Tuning a helical minibinder against a UPF0235 protein

The target is UPF0235 protein J4207_02710, from the DPANN group of archaea; the sequence here may be one domain of it.

Target: MNLPIKNNILEVKVVPNASKTENVSIENNIVKVRIAAPPDKNKANVELLKFLKKEFGLKFKIKSGATSREKVLELVSE

Starting binder, 91 residues: SEEEAEREIQRLARIIERLIERGELNERAFRRELRRFARRLKYRLGLSNKEVLDAAAEFMNRYGDLILPHFPSEDELQNAFAEVIVEVLDE

Here is the predicted structure of the unmutated complex.
Amino acid sequence: MNLPIKNNILEVKVVPNASKTENVSIENNIVKVRIAAPPDKNKANVELLKFLKKEFGLKFKIKSGATSREKVLELVSE
Amino acid sequence: SEEEAEREIQRLARIIERLIERGELNERAFRRELRRFARRLKYRLGLSNKEVLDAAAEFMNRYGDLILPHFPSEDELQNAFAEVIVEVLDE
């Protein structure tokens, strides 16, 4: 699966879900990532970045939306 | 143990408070001290990646409001936190 990165930017929507982890879909160039029940936004951000590196081999940082389910990520030179 | 992690959380809090008093807290200093904290938990105390993340998140839950005024935004604080912790857990 190829991530819809444009100008080093990836738009992501995090969907918290206690029963499932590591589920990815793409709709209208937005990547939906399902992360198992992170009740803490600090933990959710860590899990998101780790998942993207593990699944796609790409290192991102959060450009905006670190406190929101809708996030804009920037590709770090990898 | 939880007691050791608690002591490290309080140690980091004291370090951050001293940086604030000296006018030296900024993103670079925060990243440096958080990295040292996470590495002490992981390597000195032998905590699992989950335990390191739990302790770091607890620190932010308790002291994030104290730190926030020294960052341009909460997004930048949360990003700095996430990048440092991911870096250490990835080691």

The target's site spans a helix running from Lys41 to Lys53, a strand from Phe60 to Ser64, and nearby loop residues including Asp40, Gly65, Ala66 and Thr67. The binder meets it with helices 3 and 4. Every structure and binding effect below comes from computation, with nothing measured in a lab. All swaps are in the binder, and each mutant is built on the running best and compared with it.

Problem: What do N61Y, D75E and N79A do together?

Solution: The mutant is less likely to bind, by the model. The binder's Tyr61 loses the hydrogen bond to target Asp40. Of the backbone bonds to target Gly65, Ala66 and Thr67, Glu75 keeps only the first, and Ala79 cannot bond to the backbone of target Ile62, though binder Glu83 now does. The lost bonds may explain the drop, but no swap can be singled out.

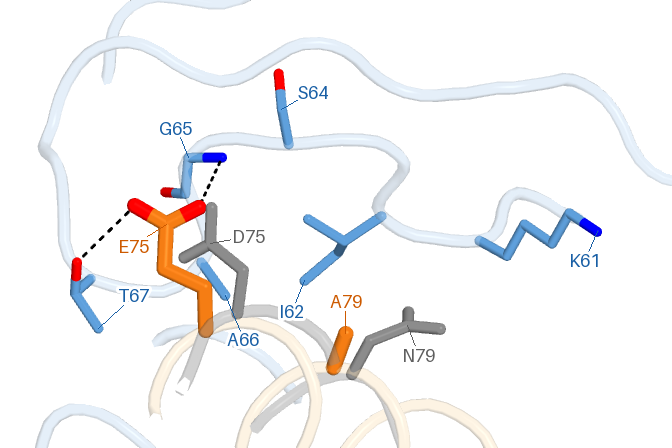
D75E and N79A near target Ile62, Gly65, Ala66 and Thr67, with old side chains gray, new ones orange and target residues blue. Here and below, any dashes link polar atoms that lie close in one sampled model; only those that persist from model to model count as bonds in the text.

Problem: How does the binder take L53F, D54I and Q78N?

Solution: Predicted binding becomes far less likely. Originally, the binder's Leu53 rests against target Lys43 and Val46, its Asp54 forms a salt bridge with Lys43, and its Gln78 hydrogen-bonds to target Asn42. The model cannot place the mutant reliably, so there are no new contacts to interpret.

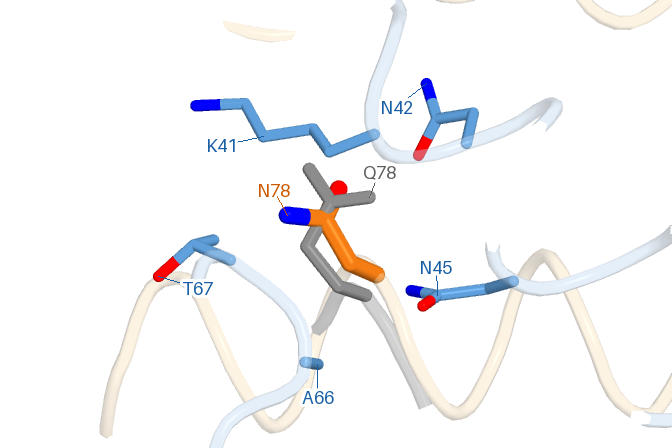
Q78N beside target Lys41, Asn42 and Ala66.

Problem: What happens when E83Q removes a charge from helix 4?

Solution: The model rates this mutant more likely to bind, and it becomes the running best. The binder's Glu83 lay against target Lys61 without a salt bridge, while Gln83 only grazes target Phe60, Lys61 and Val76. Elsewhere, binder Asn79 reaches Lys61, Phe81 reaches target Val46, and Asp75 trades its bonds to target Thr67 for contact with Ser64. A neutral residue may let the helix settle better.

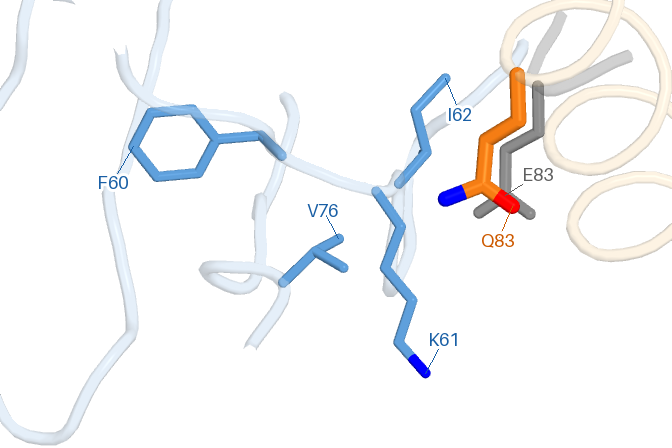
E83Q near target Phe60, Lys61 and Val76.

Problem: Does L12F, in helix 1, matter?

Solution: The modelled chance of binding stays about the same. Neither leucine nor phenylalanine makes lasting contact with the target from here, and the swap is set aside.

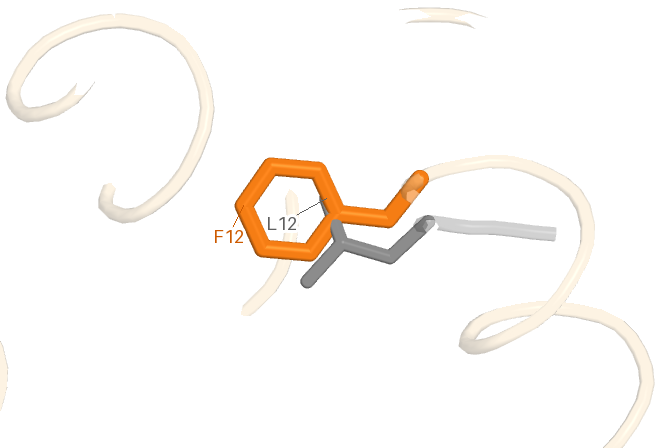
L12F, with no target residue close enough to draw.

Problem: What does N79F do beside the target's strand?

Solution: It leaves the binder less likely to bind, by the model. The binder's Phe79 still touches target Lys61 and Ile62 and adds Leu49, but loses asparagine's hydrogen bond to the Ile62 backbone. Extra nonpolar contact apparently cannot replace that bond, which alanine also lacked.

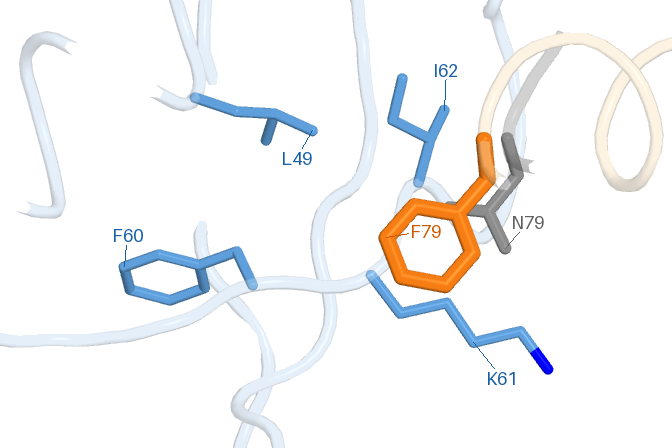
N79F among target Leu49, Lys61 and Ile62.

Problem: What comes of G64E, in helix 3?

Solution: The model sees no real change, so the running best stands. Glycine had no stable contact, whereas the binder's Glu64 forms a salt bridge with target Lys41. Surface salt bridges compete with water, which may be why this one adds so little.

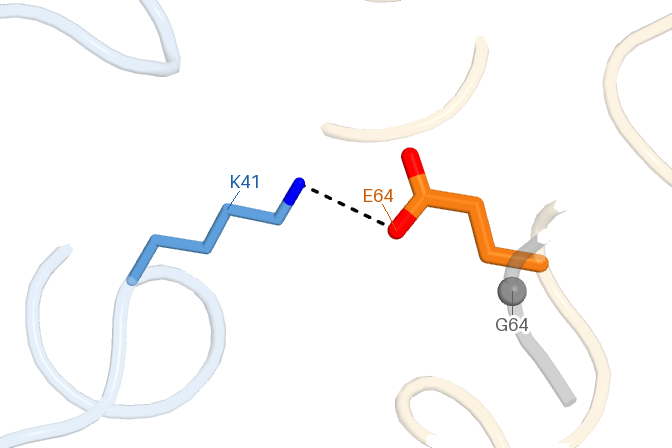
G64E beside target Lys41.

Problem: How does A57R fare?

Solution: This mutant is far less likely to bind, by the model. The binder's Ala57 sat against target Lys43. Arg57 instead touches target Asn42 and forms a salt bridge with Asp40, while binder Asp54 loses its bridge to Lys43 and Asn61 loses its bond to Asp40. The long, positive side chain seems to displace its neighbours' interactions.

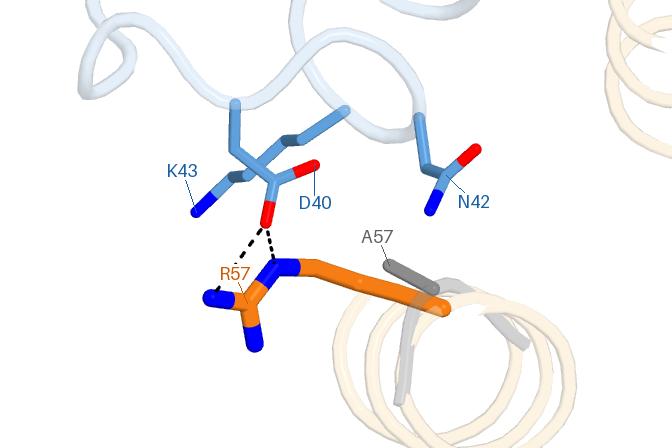
A57R near target Asp40, Asn42 and Lys43.

Problem: What about D54F, D75E and Q78E?

Solution: Binding is less likely in the model. The binder's Phe54 touches target Lys43 but cannot pair with its charge, and Glu75 loses the backbone bond to target Ala66. Glu78 exchanges a hydrogen bond to target Asn42 for a salt bridge with Lys41. Any of these could contribute to the decline.

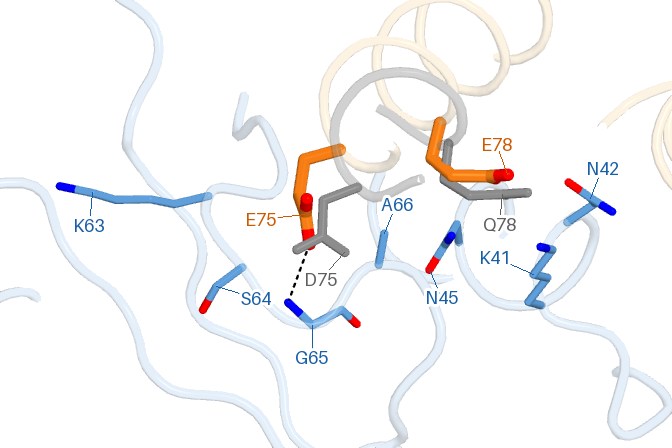
D75E and Q78E near target Lys41, Asn42, Gly65 and Ala66.

Problem: What is the effect of A57S, E74R and V86L?

Solution: The mutant is about as likely to bind, by the model, and is not kept. The binder's Ser57 stays against target Lys43 and adds hydrogen bonds to Asp40 and Asn42. Arg74 loses the salt bridge to target Lys41, and Leu86 keeps target Leu49 and Lys50 but leaves Val46. Gains and losses may cancel, or each may be minor.

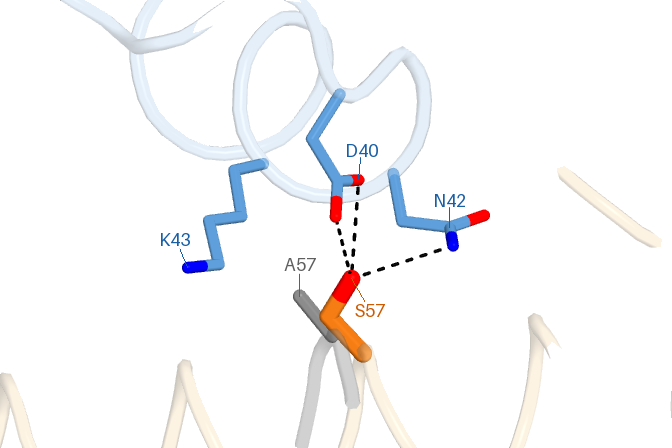
A57S near target Asp40, Asn42 and Lys43.

Problem: How does D54S change things?

Solution: Predicted binding holds level, and the running best is unchanged. The binder's Ser54 hydrogen-bonds to target Lys43 where aspartate made a salt bridge, suggesting that a neutral polar partner is enough for this lysine.

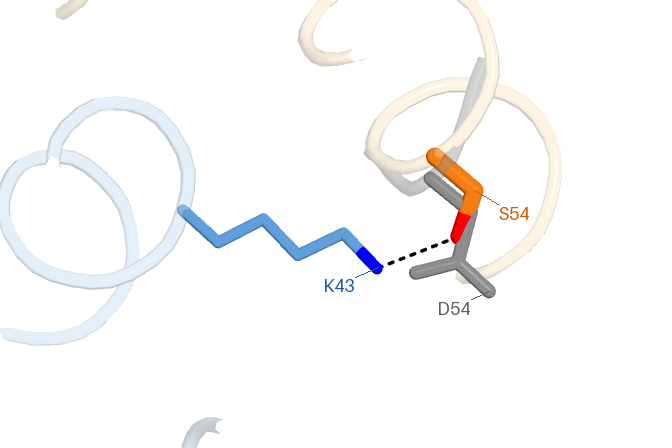
D54S beside target Lys43.

Problem: What do L12F, G64E and Q83M do in combination?

Solution: By the model, the mutant is more likely to bind, and all three swaps carry forward. The binder's Phe12 remains off the interface, and Glu64 again bridges to target Lys41. Met83 lies against target Lys61, which glutamine only brushed, and its flexible, nonpolar chain plausibly suits the lysine's hydrocarbon stem. The first two swaps did little individually, which points toward methionine, though a joint effect remains possible.

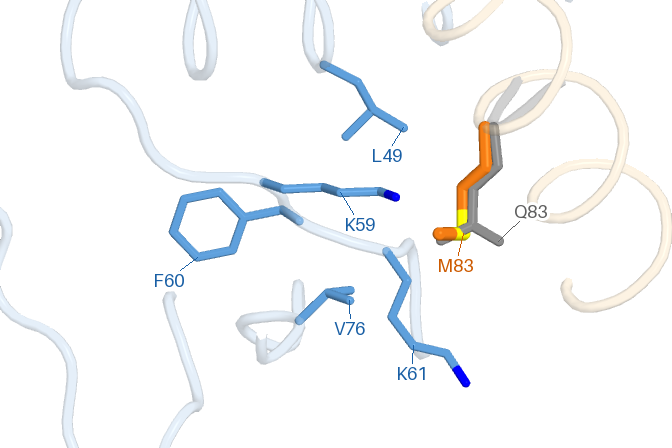
Q83M near target Phe60, Lys61 and Val76.

Problem: What happens with Q78L?

Solution: Binding becomes more likely in the model, giving a new running best. The binder's Leu78 keeps glutamine's contacts with target Lys41 and Ala66 but gives up the hydrogen bond to Asn42. Binder Asn61 also loses a bond to Asn42, and Ala82 and Val86 shed some contact. The contacts alone don't explain the gain; perhaps leucine buries more favorably between a lysine stem and an alanine.

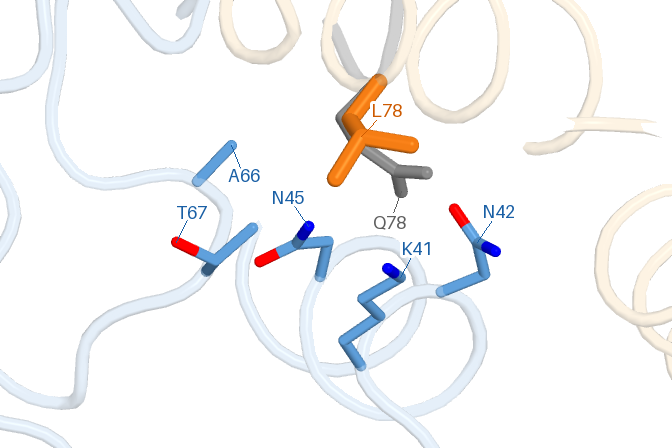
Q78L among target Lys41, Asn42 and Ala66.

Problem: Does L53M make a difference?

Solution: The model finds binding about equally likely, and leucine stays. The binder's Met53 touches the same target residues, Lys43 and Val46, as might be expected from a nonpolar side chain of similar size.

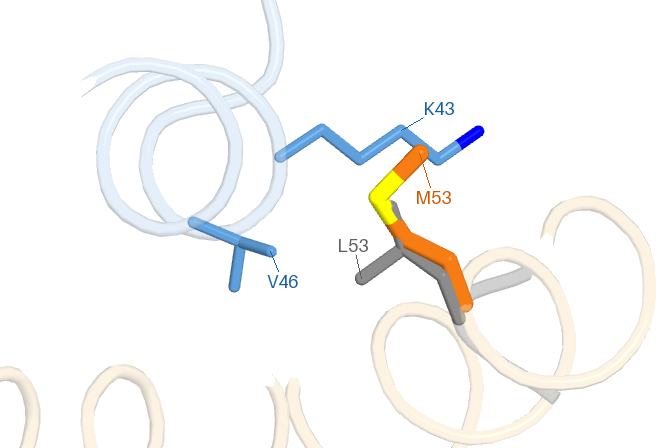
L53M against target Lys43 and Val46.

Problem: Where do D75T, L78A and L89N lead?

Solution: They give a mutant less likely to bind, by the model. The binder's Thr75 touches target Ile62, Ser64 and Ala66 but loses the backbone bonds to Gly65 and Ala66. Ala78 leaves target Lys41 and only skims Ala66, while position 89 stays peripheral. The changes at 75 and 78 are the likelier causes, though neither is isolated.

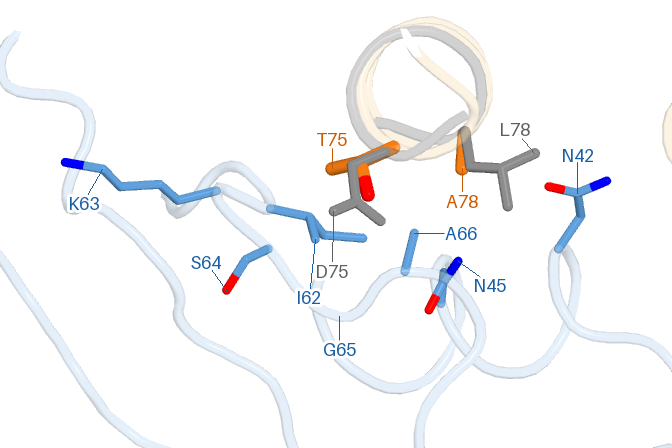
D75T and L78A near target Ser64, Gly65 and Ala66.

Problem: How do L53F, L78Q and F81I play out?

Solution: The modelled likelihood of binding falls sharply. The binder's Phe53 and Gln78 keep their predecessors' partners, but Ile81 hardly reaches target Asn42, and binder Met60 loses contact with it too. Undoing Q78L probably hurts, as may uncovering Asn42, but these modest contact changes don't fully explain so large a drop.

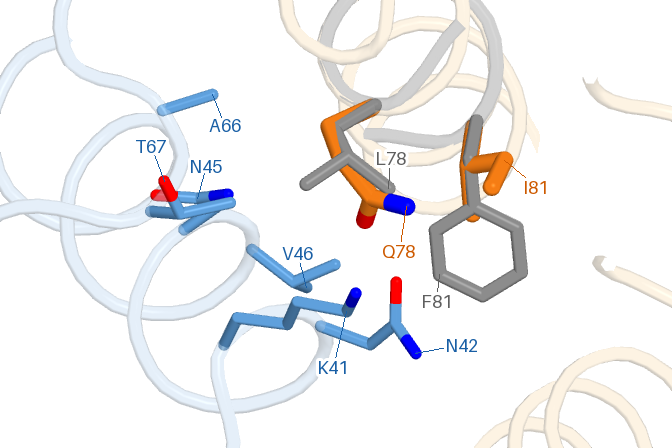
L78Q and F81I near target Lys41, Asn42 and Ala66.

Problem: What follows from E64D, L78V and F81L?

Solution: Here the model makes binding far less likely. The binder's Asp64 and Val78 both lose target Lys41, and Asn79 loses target Lys61, while Leu81 still touches target Asn42. Every new side chain is smaller, so together they may leave the interface underfilled.

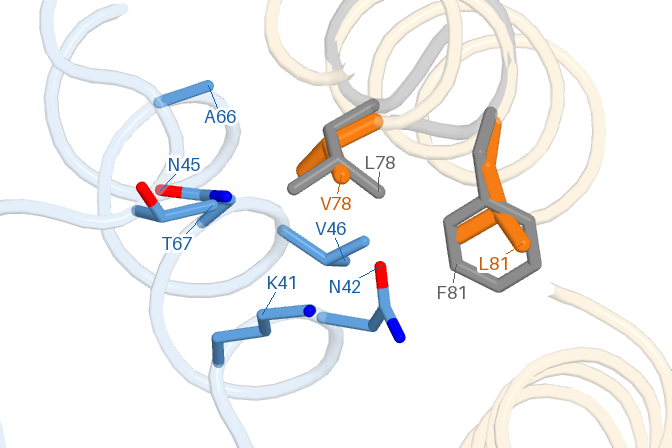
L78V and F81L near target Lys41, Asn42 and Ala66.

Problem: What does E74Y do?

Solution: The mutant is about as likely to bind as the running best, by the model, and is not adopted. The binder's Tyr74 replaces the salt bridge to target Lys41 with a hydrogen bond and close packing, and still touches target Thr67. A negative charge seems optional here.

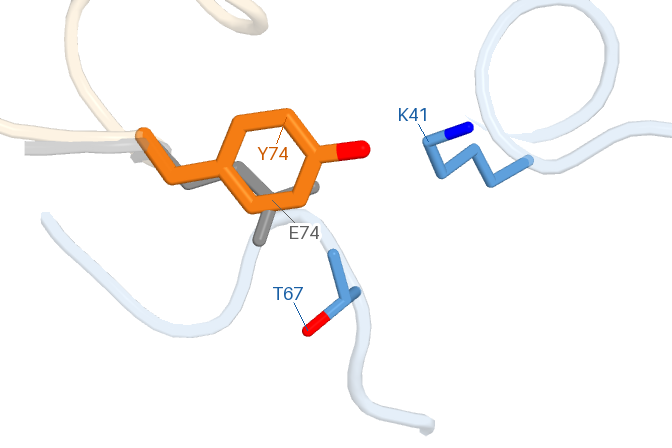
E74Y beside target Lys41 and Thr67.

The overall best carries L12F, G64E, Q78L and E83M, the last reached by way of glutamine. The model is confident in its interface and finds it far more likely to bind than the start.

Final binder: SEEEAEREIQRFARIIERLIERGELNERAFRRELRRFARRLKYRLGLSNKEVLDAAAEFMNRYEDLILPHFPSEDELLNAFAMVIVEVLDE

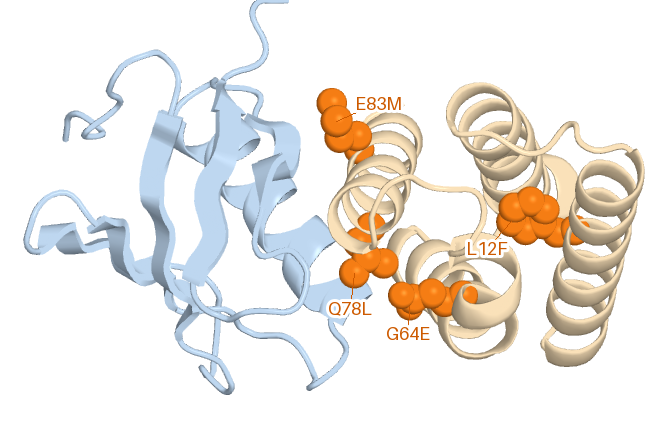
The final complex, with the target pale blue, the binder pale orange and side chains that differ from the start as orange spheres.

For this target, the predictions favor nonpolar side chains on helix 4 against the lysine stems: binder Leu78 between target Lys41 and Ala66 and, less certainly, Met83 against Lys61. They also favor short polar residues that bond to the target's backbone, with binder Asn79 at Ile62 and Asp75 at Gly65 and Ala66. Binder Phe81, over target Asn42, looks worth keeping, although it and Asp75 were only changed alongside other swaps.

On helix 3, the model prefers a small residue at 57 and accepts leucine or methionine at 53 and aspartate or serine at 54, all facing target Lys43. It disfavors arginine at 57 and phenylalanine at 79, and every combination with phenylalanine at 53 or a smaller residue at 78 fared worse. Despite the site's many lysines, adding a salt bridge is not enough by itself to improve predicted binding.